The target is an orphan protein from Alteromonadales.

Target sequence: MQRLLLVLALLFMGAGSAAAHQLKASITTILFNQRTHNIEVMQRYYLHDAEHAVKEFINPKADIVGNEKTRQQFSDYVLKNFQIARLDGTEIPLKTVGYEVDGPHFWVYQEVPIPTAMKGVKVRQKALQDLWPDQVNLVNVERAGDIQSVEFHEKDNWLAISF

Starting minibinder: MTYDEDDAYVAVVRTPDGGYRAILADADIVGVPDSPRKRDLPEPSPDRDRILKLAASRAIRSRYELQRIVNVVVLD

A model of the two together, with the target as the first chain:
């Protein structure tokens, strides 16, 4: 089962740049890392989509490769549209670690100490759905060697993953 | 400094011009100068905090991509 979910994620990532761009998709991994004792979050967006978002919302002359402010603006936008919480609804305050451009992708990184006694996590991932209602945000929650995947469509708000 | 031999590291090091950069390396080479097995990460910066954030970011991603323990070390 883990390998099927991993293969599906790899197939999603392996669609050609043009085809993946037309799918309006992102991939987020939420890793419960027992070595670091942190929840570690990596979000990956297509770089062209990230630039389009900053152009649409903030600066029509945005240059995500050449301008650090453009990169920070997209990171700030993503952070406003992504949250996690305990199953009881108490938000877990993620801290920004950083962001980067790497090849055709924009990455955003966050972390927070793992709260005690978690029996699951609630996730909200709305990034880019205000621009593209057909944007699908895939979220993988990895804990104790298990991977659970959830797709966020425009109609979704908070979704729960039980451990 | 003692490194765990099974781990990888993102090392923050000084550049000759007084700035900082991040290097991804295996434990046996993280402290060895000029090894071809080191991988330089994106552009160096005089801003130490920025490079520390990059190193932490790459440790997160490298841990996932390599399926290994990856730690940040500062070698200034």

All structures and binding effects described here are computed, not measured, and may be mistaken.

## Glutamate at 58

Is the variant with R to E at binder position 58 predicted to bind the target worse? Yes, worse than the parent, meaning the best design so far, here the starting one.

R58 sits on the binder's helix, where it packs against target E100 and forms a salt bridge with it. Glutamate reverses the charge, probably turning attraction into repulsion, and the variant has no reliable pose. R58 stays.

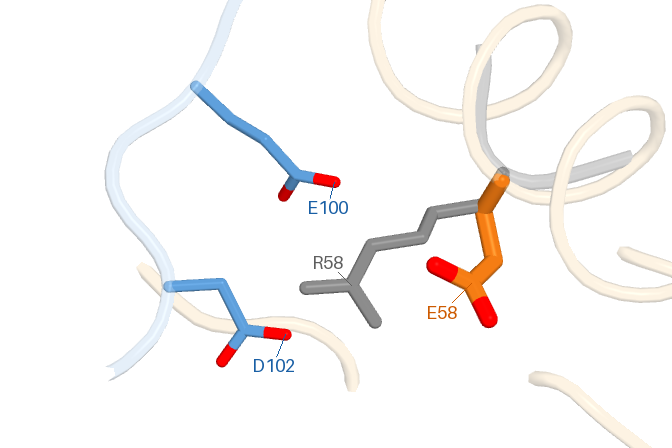
R to E at position 58, overlaid on the parent's pose near target E100 and D102, with the old side chain gray, the new one orange and target residues blue. Throughout, dashed lines are the polar contacts of just the one model drawn; the text follows the consensus of the predictions, so the two can differ.

## Glutamate at 53, proline at 61

Is K to E at position 53, with R to P at position 61, a predicted upgrade for binding? No, it is a downgrade.

Both positions lie on the helix. Binder K53 only grazes target V97, but R61 rests against target M42, W107 and Y109 and forms salt bridges with E100 and D102. Proline removes that side chain and can distort a helix. It is the likelier culprit, though the variant's placement is uncertain and neither replacement is isolated.

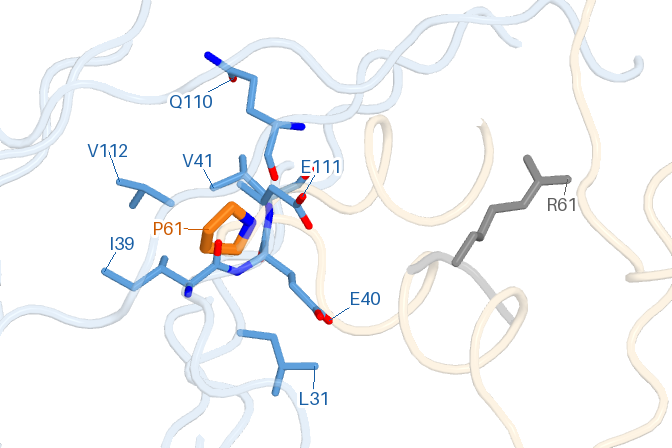
R to P at position 61, overlaid on the parent's pose, with target residues including L31, E40 and E111.

## Threonine at 61

Following R to T at position 61, how does the binder compare with the parent? It is expected to bind worse.

No dependable pose emerges. Short, uncharged threonine probably cannot replace arginine's reach across the target's aromatic rings to its acidic pair.

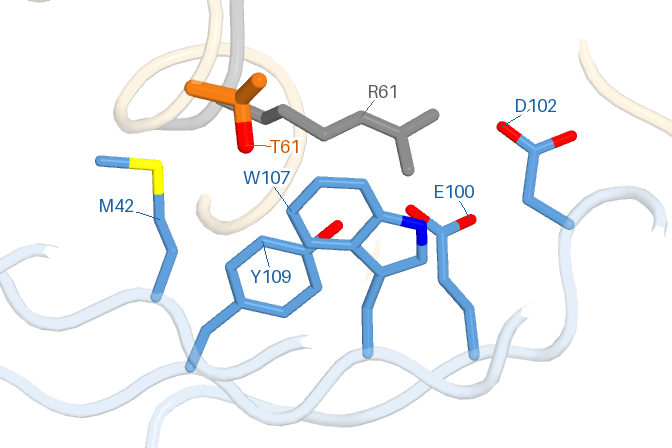
R to T at position 61, overlaid on the parent's pose near target E100, D102 and W107.

## Histidine at 64

What is the predicted effect of Y to H at position 64 on binding? Negative.

The helix residue Y64 lies against target T29, M42 and E142 and hydrogen bonds to E142. With histidine, the complex is uncertain. The smaller, more polar ring may cover this patch less well and fall short of the hydrogen bond.

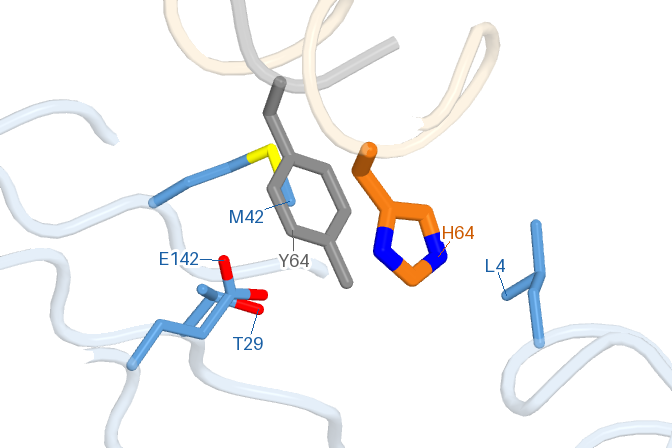
Y to H at position 64, with target T29, M42 and E142.

## Methionine at 53, valine at 56

What do K to M at position 53 and A to V at position 56 do to the interaction? They are predicted to loosen it.

Both parent residues just brush target V97 from the helix. More hydrophobic side chains might seem to suit that neighbor, yet the variant cannot be placed with confidence. The contacts do not reveal which replacement is responsible.

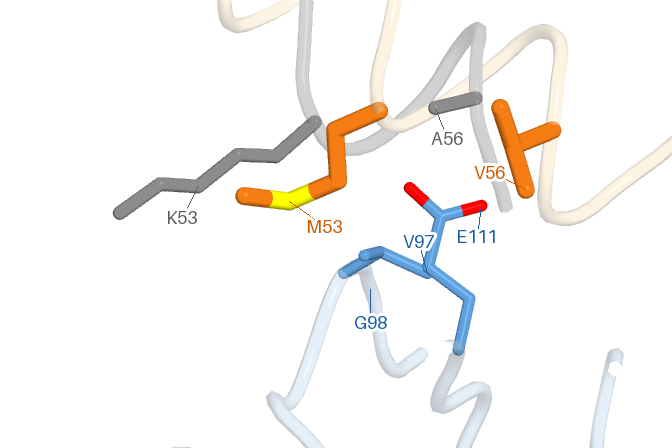
K to M at position 53 and A to V at position 56, with target V97, G98 and E111.

## Alanine at 61

Is R to A at position 61 expected to make binding worse? Yes, worse.

Alanine suits a helix well, but the variant still lacks a clear pose. This suggests that arginine's packing and salt bridges matter beyond simply keeping the helix intact.

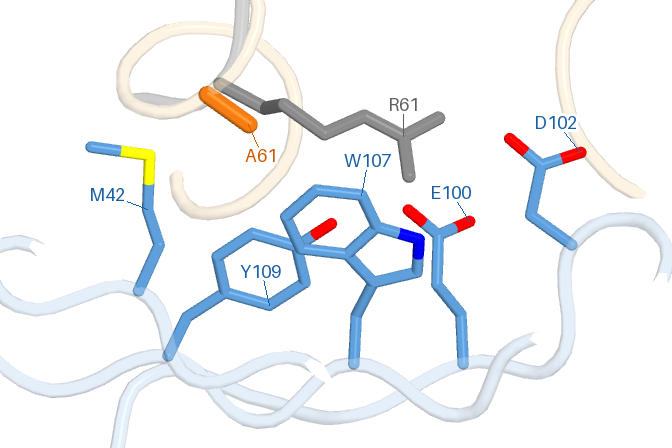
R to A at position 61, overlaid on the parent's pose near target M42, W107 and Y109.

## Asparagine at 53, valine at 61

Is K to N at position 53, with R to V at position 61, an upgrade over the parent? No, it is a predicted downgrade.

The binding arrangement becomes uncertain. Valine cannot form arginine's salt bridges to target E100 and D102, and both new residues are less suited to a helix, so either may contribute.

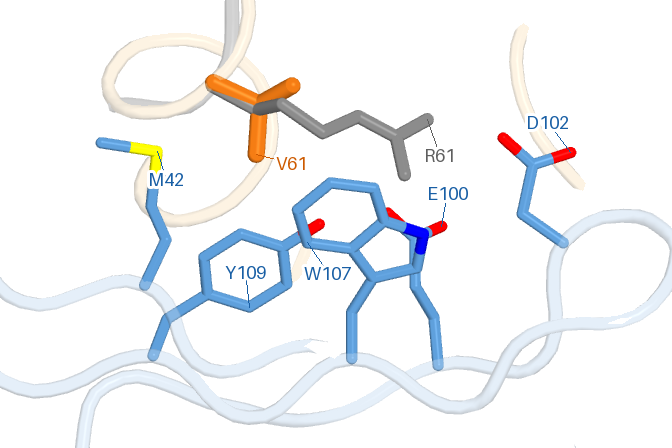
R to V at position 61, overlaid on the parent's pose near target E100, D102 and Y109.

## Serine at 58, leucine at 61

After R to S at position 58 and R to L at position 61, how does binding compare? It is modelled as worse than the parent's.

Together these remove both arginines that pair with target E100, and no convincing pose remains. Leucine offers a nonpolar surface, but that apparently does not make up for the combined loss.

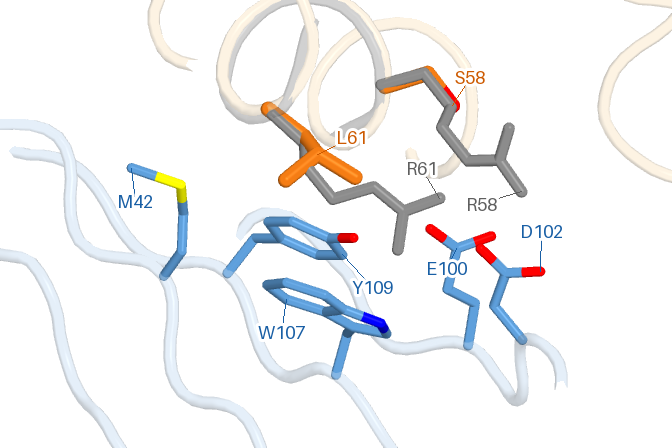
R to S at position 58 and R to L at position 61, overlaid on the parent's pose near target E100, D102 and W107.

## Valine for lysine at 53

What is the computed effect of K to V at position 53 on binding? Negative.

Lysine's faint contact with target V97 does little to explain why this variant has no settled pose. Valine branches close to the backbone and may fit the helix poorly.

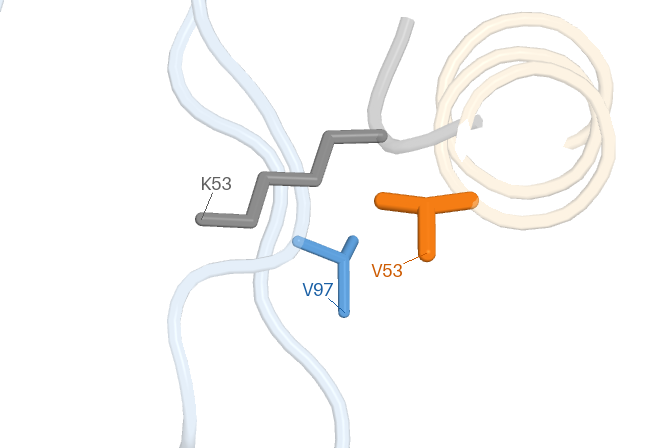
K to V at position 53, with target V97.

## Phenylalanine at 61

What does R to F at position 61 do to the interaction? It loosens it, according to the prediction.

A ring could in principle pack with target W107 and Y109, but no trustworthy pose supports this. The site seems to need positive charge as well as bulk. The starting design remains the parent.

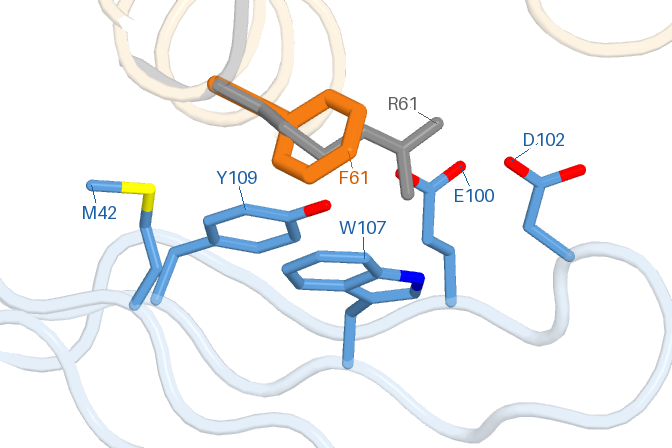
R to F at position 61, overlaid on the parent's pose near target M42, W107 and Y109.

## Aspartate at 67

Is the variant with Q to D at position 67 predicted to bind worse? No, far better.

Q67, in a binder loop, makes no lasting contact with the target. D67 forms a salt bridge and a backbone hydrogen bond with R35 in a target loop, while binder Y64 gains packing against target L31. The new charge pair plausibly anchors this end of the interface. This variant becomes the parent.

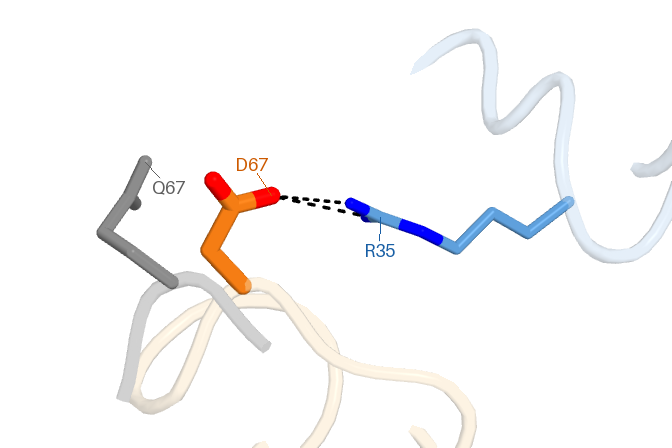
Q to D at position 67, with target R35.

## Isoleucine at 39, glutamate at 53

Is R to I at position 39, with K to E at position 53, an upgrade? Yes, it is a predicted upgrade for binding.

Loop position 39 has no steady contact before or after. E53 packs against target G98, whereas lysine only skimmed V97, and binder R61 loses a hydrogen bond to target Y109. The new packing may help, but the two replacements cannot be credited separately. Both carry forward.

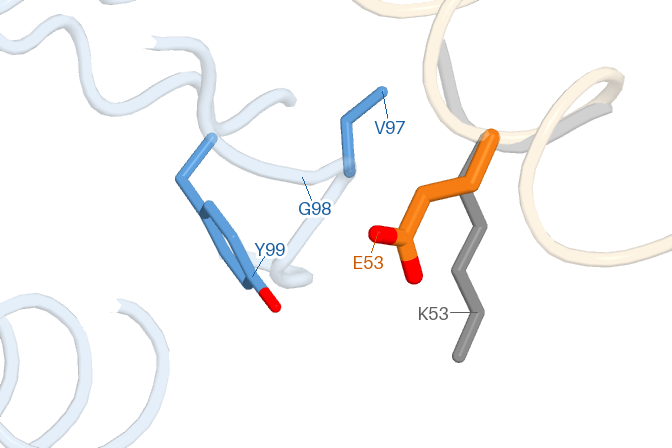
K to E at position 53, with target V97, G98 and Y99.

## Valine for glutamate at 53

Following E to V at position 53, how does the binder compare with its new parent? It is predicted to bind far worse.

The glutamate that lay against target G98 is gone, and the pose becomes unreliable. Valine now fares poorly in two backgrounds, consistent with an awkward fit on the helix. E53 stays.

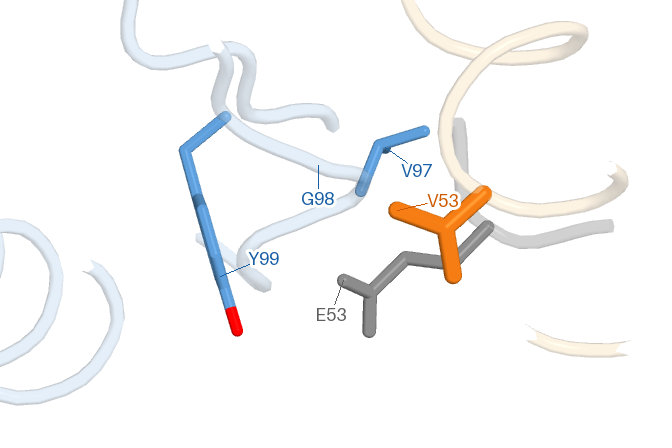
E to V at position 53, with target V97, G98 and Y99.

## Methionine at 57

How does S to M at position 57 affect predicted binding? Negatively.

On the helix, S57 touches target Y109, and methionine extends this to V97, G98 and Y99. However, binder R50 loses its salt bridge to target E68, L54 its packing with target E100, and R61 its packing with target Y109. The larger side chain may push the helix out of place, and S57 is kept.

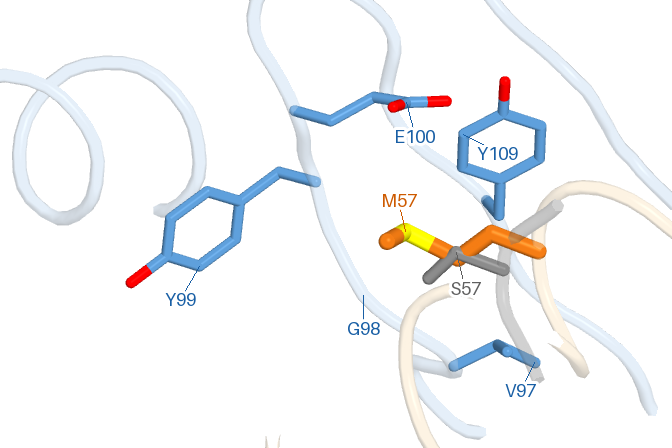
S to M at position 57, with target V97, G98, Y99 and Y109.

## Tyrosines at 43 and 61

What do E to Y at position 43 and R to Y at position 61 do to the interaction? They are expected to loosen it greatly.

Binder loop residue E43 lies near the like charge of target E68, so removing it could ease repulsion. But tyrosine at 61 cannot keep the salt bridges to target E100 and D102, and no clear pose results. The earlier single replacements point toward 61, without ruling out 43.

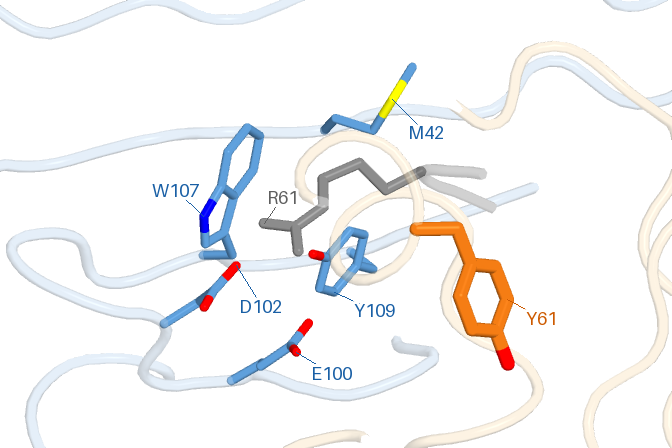
R to Y at position 61, overlaid on the parent's pose near target E100, D102 and W107.

## Lysine at 54

Is the variant with L to K at position 54 predicted to bind worse? No, about equally.

L54 leans on target E100 from the helix. Lysine makes no persistent contact despite its complementary charge, and binder R50 now sits near the like charge of target R71. Leucine's packing seems dispensable, but with no gain the parent stays.

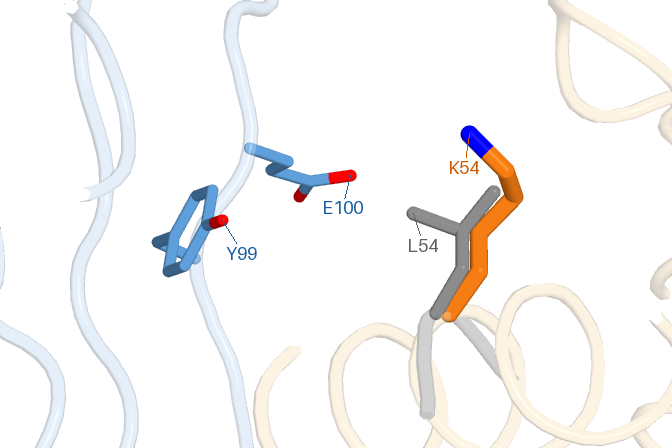
L to K at position 54, with target Y99 and E100.

## Asparagine at 69

Is I to N at position 69 an upgrade over the parent? Yes, predicted binding improves.

Loop residue I69 packs against target R35, whereas asparagine hardly reaches it, so the contacts do not explain the gain. A polar residue may simply suit this loop better. N69 is kept.

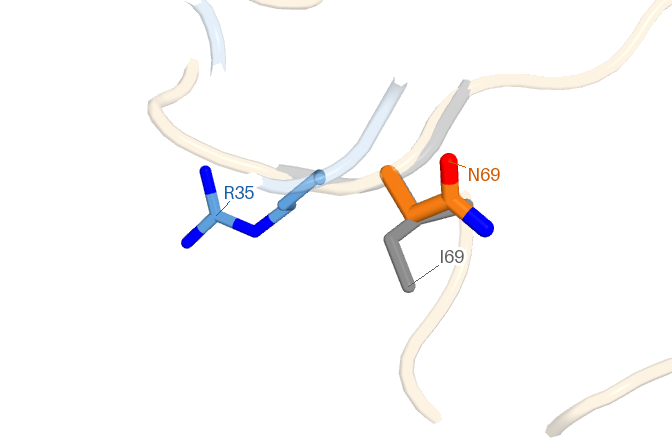
I to N at position 69, with target R35.

## The resulting design

The best design overall carries I39, E53, D67 and N69, and is predicted to bind far better than the start, with a confidently modelled interface.

Its sequence: MTYDEDDAYVAVVRTPDGGYRAILADADIVGVPDSPRKIDLPEPSPDRDRILELAASRAIRSRYELDRNVNVVVLD

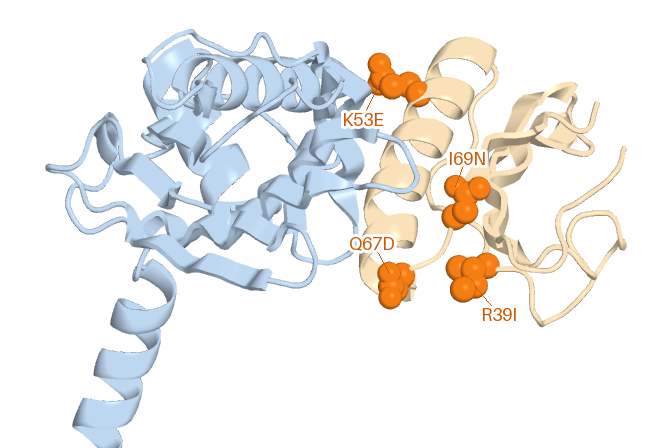
The final complex, with the target pale blue, the binder pale orange and side chains that differ from the start as orange spheres.

## What does this target want from a binder?

The predictions favor a helix laid across the target's strands. At its center, hydrophobic I60, long and positive R61, and aromatic, hydrogen-bonding Y64 gather around target M42. Small serine is preferred to methionine at 57, and glutamate suits 53, against target G98.

Around this center they favor matched charges: binder R58 with target E100 and D102, R61 with D102, R63 with E40, R50 with E68, and E43 with R71. Near target R35, they favor acidic D67 and polar N69 in the binder's loop.

They disfavor replacing R61, reversing the charge at 58, histidine at 64, valine at 53, and bulk at 57 that gains local contacts at the cost of others along the helix.